The target is a DUF3168 domain-containing protein from Comamonadaceae.

Target sequence: MSLEADFTQLIMMLCPRITPDVADVGTQTPYVIWEQVGGTSLRFLDGTAADKRRAEIQFTVWHTTRGAANALMLQIEDLLCTSTATLQAQPLGGLGAGFDDADELKGAVMSFSIWGAR

Starting minibinder sequence: DPRITEAELRRLADRMAALFGEGGRARLVSSDADSAEFEFEWRNDKGSPARQRPRFSKAILALFVR

In silico complex, binder last:
């Protein structure tokens, strides 16, 4: 199972509405969006893929209040960083804020360097 | 390396139902040696019924059972 499937299943235990890039119109809050913003691919000298890779993933929690958005993001941070049998995650900085003026949503943003299954 | 029991999976489904707010439901659909499938039902922001049926690995589920 890929590192994306792994962090998706972990996060679904906190918030079942997690999608890459964009959410469908009408998605109930809270929901989580993720986007890969970098990473490293590994190859052996014969050109075959390694069984692990590193991805830099940005998560955004969208919620109705700042406090609720921040609280869920901090739960996600703790879950990702402590699930070491599944993947290896380290924060790339701290908690940031996002805004969606159209729907009056509050975003909590955090990025991670994640090592896991290719 | 304890096996997750069906009773533990049903209790986990009940706990997951709370993630969907009032009127949300979750149930165990099936399980095999490595995974379990759940069905979630809720009302979206427009009041329409919504449903999903994810399948989770038992390695991940084991982190959440008691």
């Amino acid at each position: 199972m890929s590192l994306e499937a792994d962090f998706t299943q972990l996060i679904m235990m906190l918030c079942p509405r997690i999608t890459p890039d964009v959410a469908d119109v009408g998605t109930q809050t809270p929901y989580v969006i993720w986007e890969q913003v970098g990473g490293t691919s590994l190859r052996f000298l014969d050109g075959t893929a390694a069984d692990k890779r590193r991805a830099e993933i940005q998560f955004t929690v969208w919620h109705t209040t700042r406090g609720a958005a921040n609280a869920l993001m901090l739960q996600i941070e703790d879950l990702l960083c402590t699930s070491t049998a599944t993947l290896q995650a380290q924060p790339l900085g701290g908690l940031g804020a996002g805004f969606d003026d159209a729907d009056e949503l509050k975003g909590a943003v955090m990025s991670f360097s994640i090592w896991g299954a290719r | 390396d304890p096996r997750i029991t069906e009773a533990e999976l049903r209790r986990l489904a009940d706990r997951m139902a709370a993630l969907f707010g009032e009127g949300g439901r979750a149930r165990l659909v099936s399980s095999d040696a490595d995974s379990a499938e759940f069905e979630f039902e809720w009302r979206n922001d427009k009041g329409s019924p919504a449903r999903q049926r994810p399948r989770f690995s038992k390695a991940i589920l084991a982190l959440f059972v008691r």

The structures and binding effects described here, however plausible, are computed and have not been measured.

## Step 1: F20S

The substitution F20S replaces a ring in the binder's first helix that rests against target Pro16. Of the two, the starting design and the F20S variant, the better predicted binder is the variant, which is carried forward.

The backbone of Ser20 hydrogen-bonds to target Arg17. Binder Phe40 now meets target Met12 and Pro16, and the backbone of binder Glu22 bonds to target Gln28, while binder Leu19 leaves Pro16 and binder Asp45 leaves Gln28. Removing the bulky ring probably lets the surfaces settle into a closer fit.

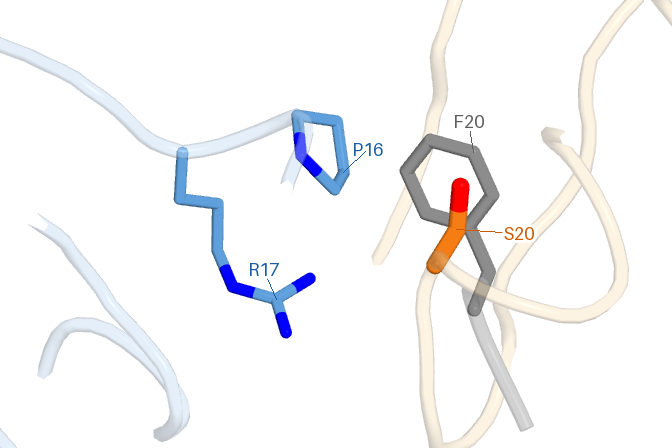
F20S beside target Pro16 and Arg17, with the old side chain in gray, the new one in orange and target residues in blue. Each close-up shows one of several predicted models, with close polar atoms joined by dashes; the discussion ignores those that don't recur across predictions.

## Step 2: W42G

W42G removes a side chain from the binder's second strand, where Trp42 lies against target Pro16 and Arg17. Predicted binding falls steeply, and the best design so far stands.

The variant cannot be placed on the target with confidence. Glycine offers nothing in place of the broad indole ring, and its flexibility may also unsettle the strand.

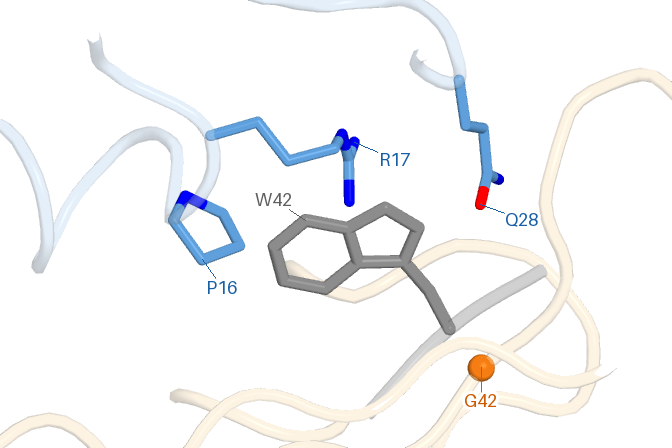
W42G beside target Pro16, Arg17 and Gln28.

## Step 3: L63N

L63N alters the binder's second helix, where Leu63 only grazes target Leu10, Ser83 and Thr86. The model suggests that the substitution leaves affinity lower than before, and it is dropped.

Asn63 touches Leu10 and hydrogen-bonds to Thr86. Binder Ile60 reaches target Met1, while binder Asn44 loses target Gly26. The new bond may not repay the cost of drawing an amide out of water, and asparagine suits a helix less well than leucine.

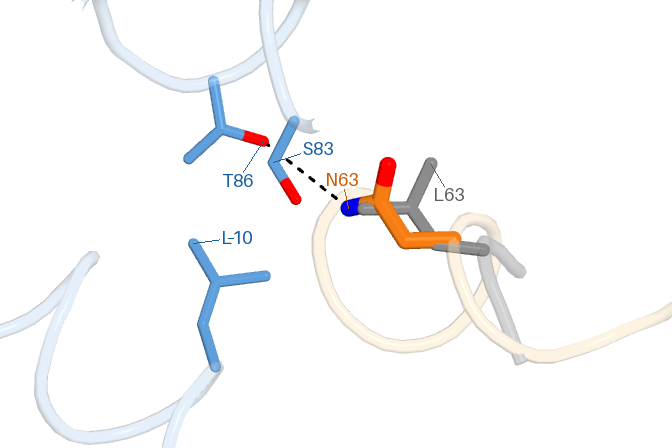
L63N beside target Leu10, Ser83 and Thr86.

## Step 4: M16Q

In the binder's first helix, M16Q replaces a methionine that leans on target Met13. What the substitution does, in the prediction, is boost binding greatly, and the variant becomes the best design so far.

Gln16 keeps the Met13 contact and adds a hydrogen bond to the backbone of target Met12. Binder Arg15 now bonds to the backbone of Met13, although binder Phe64 loses target Leu10. Glutamine has about the reach of methionine but a polar tip, which probably lets it satisfy an exposed backbone group near the end of the target's helix.

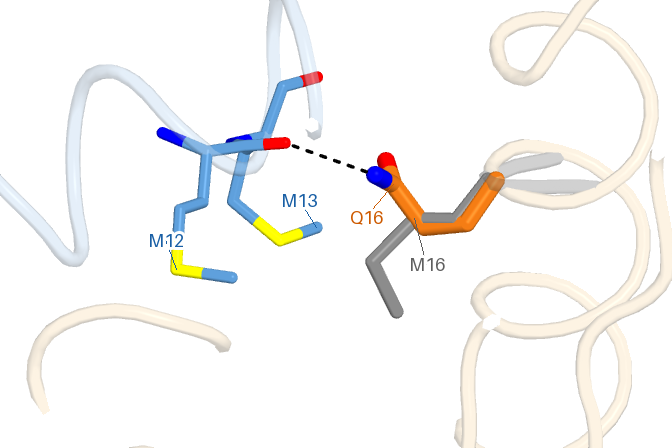
M16Q beside target Met12 and Met13.

## Step 5: D1G and L19I

D1G changes the binder's first residue, which has no lasting contact with the target, and L19I changes a first-helix residue that sits against target Leu14. With this pair, the binder's predicted hold tightens, and both substitutions are kept.

Gly1 also makes no lasting contact, and Ile19 still meets Leu14, so the contacts do not explain the gain. Isoleucine's branching may fit slightly differently, or the lost charge may matter, but neither substitution can be credited alone.

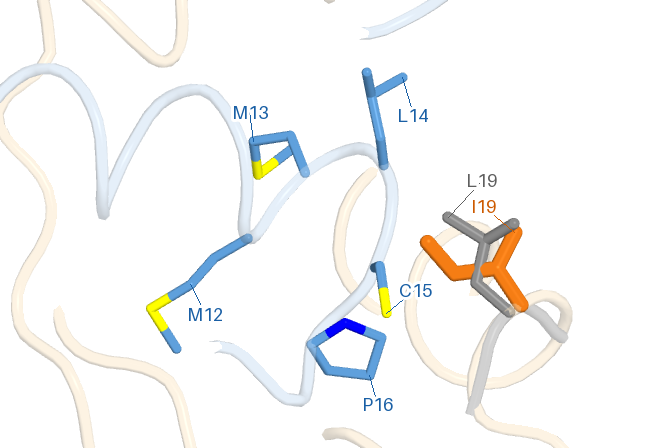
L19I beside the target stretch from Met12 to Pro16.

## Step 6: Q16A and F64A

Q16A shortens the binder glutamine that bonds to target Met12 and touches Met13. F64A removes a second-helix ring that covers target Met13 and Leu79. Of the two designs, the best so far is by a wide margin the better predicted binder, and it stays.

No reliable arrangement of the complex emerges. Alanine can supply neither the amide's hydrogen bond nor the ring's nonpolar surface, so Met13 probably loses cover from both residues. The share due to each substitution is unknown.

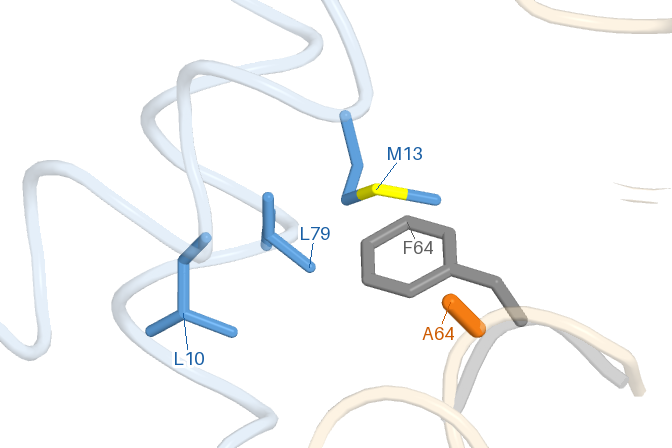
F64A beside target Leu10, Met13 and Leu79, with the variant laid onto the earlier design's pose.

## Step 7: F56M and F64V

F56M replaces the ring in the binder's fourth strand that lies across target Gln9, Met12 and Met13, while F64V replaces the ring over target Met13 and Leu79. The direction of predicted binding is sharply downward, and the pair is discarded.

The model finds no dependable placement. Both new residues are hydrophobic, which suggests that size and shape also matter on this patch, though either substitution could be responsible.

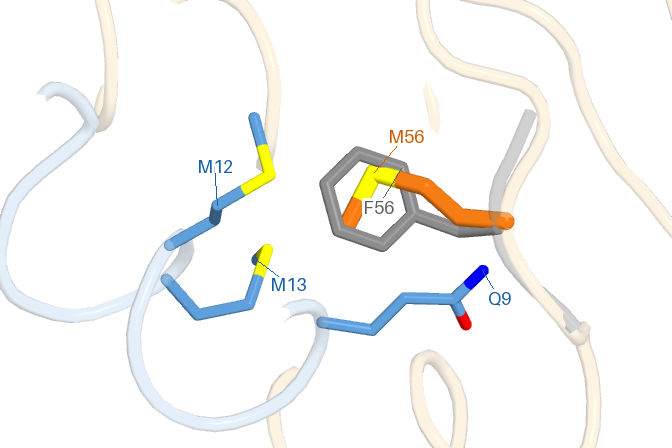
F56M beside target Gln9, Met12 and Met13, with the variant laid onto the earlier design's pose.

## Step 8: F56Y

F56Y adds a hydroxyl to the binder ring that contacts target Gln9, Met12 and Met13. The model suggests that this leaves affinity far lower than before, so Phe56 remains.

Again the binding geometry is uncertain. Since only the hydroxyl differs, the ring probably occupies a snug site with no room, or no hydrogen-bond partner, for a polar tip.

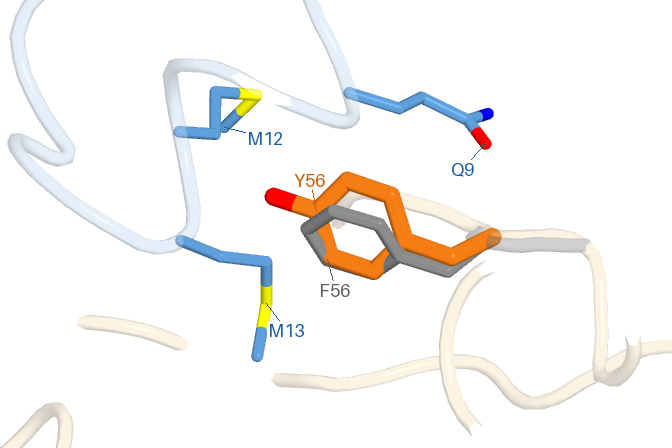
F56Y beside target Gln9, Met12 and Met13, with the variant laid onto the earlier design's pose.

## Step 9: R43H

R43H alters a residue in the binder's second strand whose backbone hydrogen-bonds to target Gln28. In essence, the substitution leaves predicted binding about as it was, and it is not adopted.

His43 makes the same bond. Because the main chain supplies it, the side chain's length and charge appear to matter little.

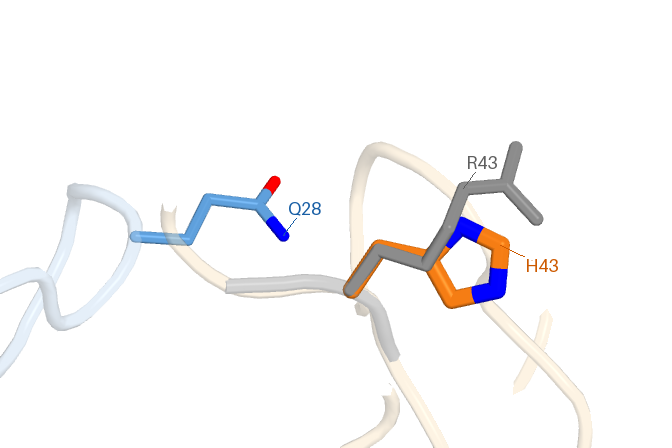
R43H beside target Gln28.

## Step 10: W42Q

W42Q puts an amide in place of the binder's indole against target Pro16 and Arg17. With it, the modelled hold on the target loosens greatly, and Trp42 is retained.

Gln42 still touches both residues, but contacts fail elsewhere: binder Phe56 leaves target Met12, and binder Ser57 and Ile60 both lose target Gln9. The large ring may therefore help position the whole binder, which a slender polar side chain cannot do.

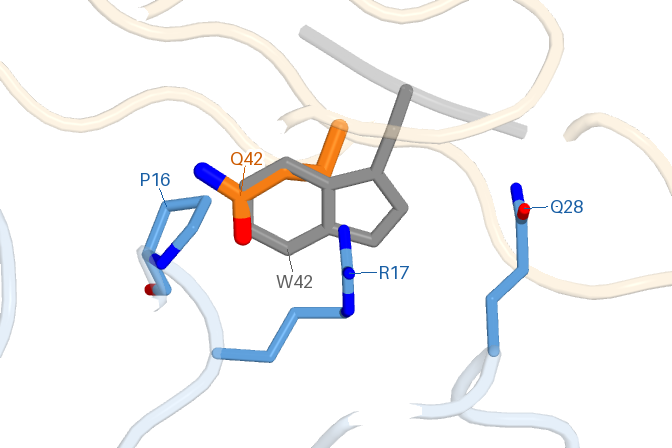
W42Q beside target Pro16, Arg17 and Gln28.

## Step 11: R55F

R55F changes a residue in the binder's fourth strand that hydrogen-bonds through its backbone to target Gln9. Between this variant and the best design so far, the prediction strongly favors the latter, which stays.

Phe55 preserves the backbone bond, while binder Arg15 loses its bond to target Met13. These contacts hardly explain so large a fall. The arginine may contribute through its charge or by supporting the binder's own structure.

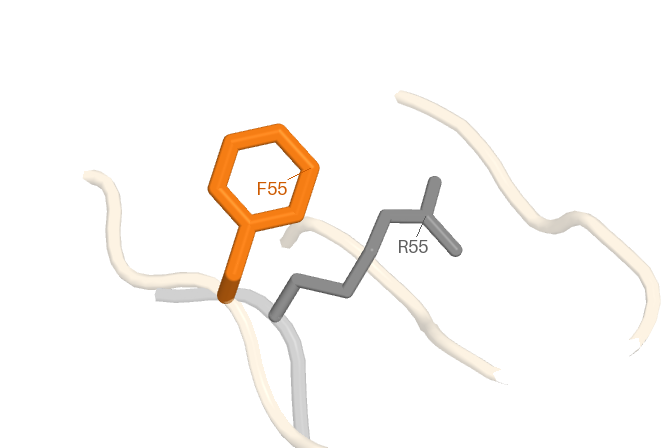
R55F, with no target residue close enough to be drawn.

## Step 12: W42L

W42L sets an aliphatic side chain where the binder's tryptophan meets target Pro16 and Arg17. Predicted binding moves downward, and the variant is set aside.

Leu42 keeps both contacts, and new hydrogen bonds join binder Arg43 to target Arg17 and binder Asn44 to target Val25. However, binder Arg15 loses target Met13, and binder Ser57 and Ile60 lose target Gln9. The decline is milder than with glycine or glutamine, suggesting that nonpolar bulk does part of the ring's job.

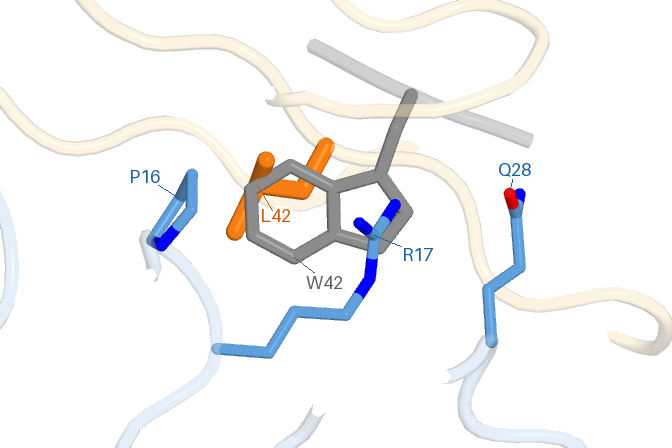
W42L beside target Pro16, Arg17 and Gln28.

## Step 13: R43S

R43S places a small polar residue at the binder position whose backbone bonds to target Gln28. The model suggests that affinity stays roughly where it was, and Arg43 is kept.

The bond persists with Ser43. Arginine, histidine and serine fare alike, which strengthens the inference that this position works through its main chain.

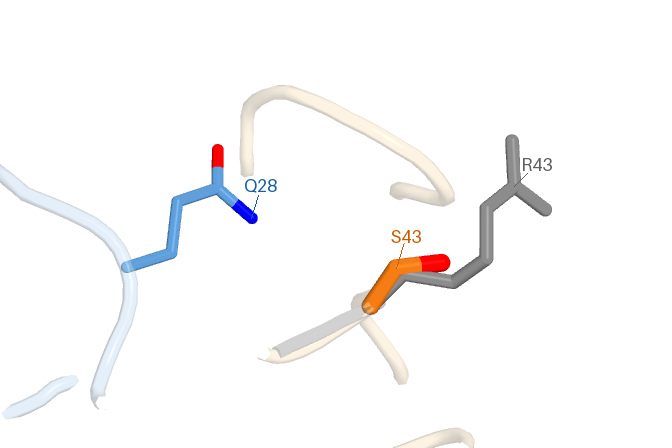
R43S beside target Gln28.

## Step 14: F56M and S57I

F56M replaces the binder ring on target Gln9, Met12 and Met13, and S57I replaces its neighbor, whose backbone bonds to Gln9. What the pair does is reduce predicted binding severely, and neither substitution is kept.

The variant has no convincing docked position. Every variant lacking Phe56 has fared poorly, which casts suspicion on the methionine, but F56M is never tested alone, and isoleucine may itself crowd the site.

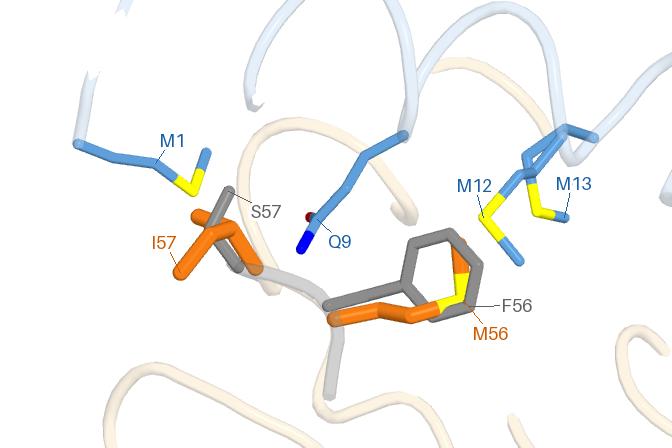
F56M and S57I beside target Met1, Gln9, Met12 and Met13.

## Step 15: I19Y

I19Y brings an aromatic ring to the binder's first helix, where Ile19 touches target Leu14. With it, the expected hold on the target becomes much looser, so Ile19 stays.

The complex cannot be modelled with assurance. Leucine and isoleucine both fit here, so tyrosine is probably too long, or too polar at its tip, for the space beside Leu14.

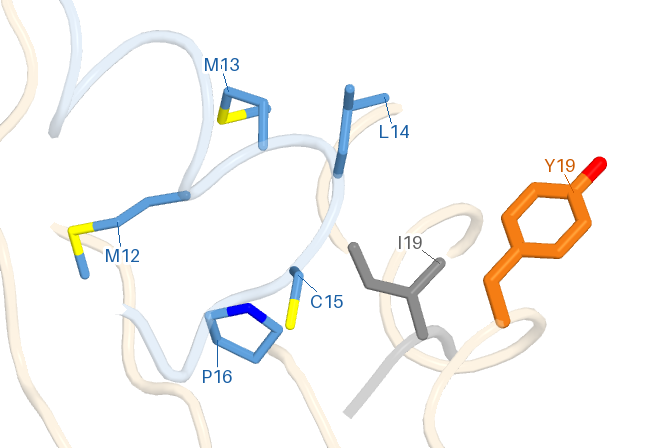
I19Y beside the target stretch from Met12 to Pro16.

## Step 16: I60R

I60R introduces a charge into the binder's second helix, where Ile60 nestles against target Gln9, Leu10 and Thr86. Of the two, the best design so far is much the stronger predicted binder, and the variant is dropped.

No trustworthy bound arrangement is found. Arginine probably disrupts a compact nonpolar contact and forces a charge into a sheltered spot.

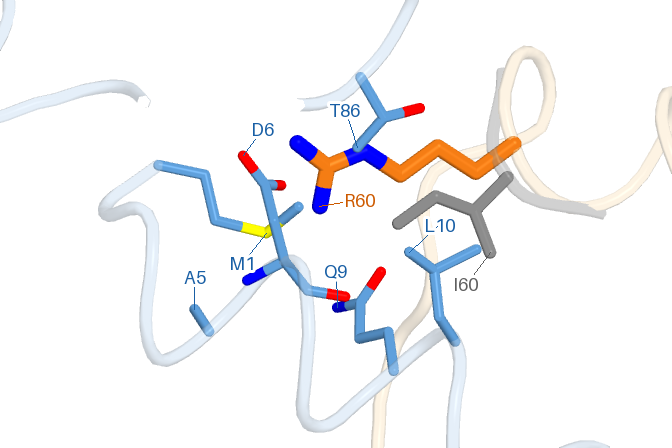
I60R beside target Asp6, Gln9, Leu10 and Thr86, with the variant laid onto the earlier design's pose.

## The final design

The best design overall carries D1G, M16Q, L19I and F20S. It is predicted to bind far better than the starting design, with a confidently modelled interface.

Final sequence: GPRITEAELRRLADRQAAISGEGGRARLVSSDADSAEFEFEWRNDKGSPARQRPRFSKAILALFVR

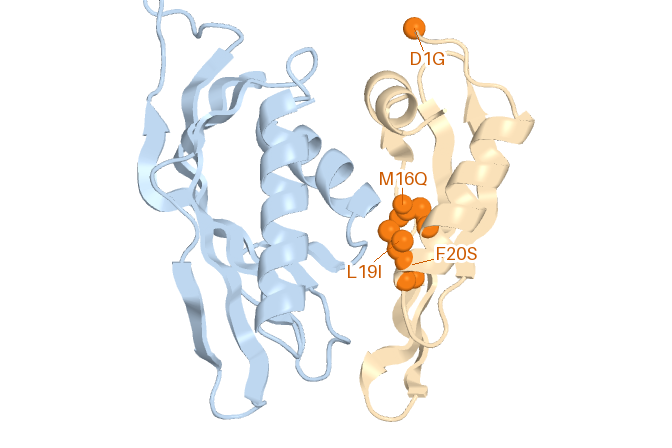
The whole final complex, with the target in pale blue, the binder in pale orange and the side chains that differ from the start as orange spheres.

The predictions favor a binder that covers the target's helical patch from Gln9 to Leu14, along with Leu79 and Thr86, using closely fitted nonpolar side chains. These are phenylalanine at binder position 56 and compact aliphatic residues at 19 and 60. Phenylalanine at 64 probably belongs with them, although it is changed only alongside other residues. Against target Pro16 and Arg17, tryptophan at binder position 42 is preferred to every smaller residue tried, with serine favored over phenylalanine at nearby position 20.

Polar groups are favored where they reach the target's backbone, as binder Gln16 and Arg15 do at Met12 and Met13. The binder's own backbone engages target Gln9, Arg17 and Gln28, and among the residues involved, position 43 accepts varied side chains while 55 does much better with arginine than with phenylalanine. The predictions disfavor tyrosine at 19 or 56, arginine at 60, shrinking Trp42, and trading Leu63 for asparagine, even though that trade adds a hydrogen bond.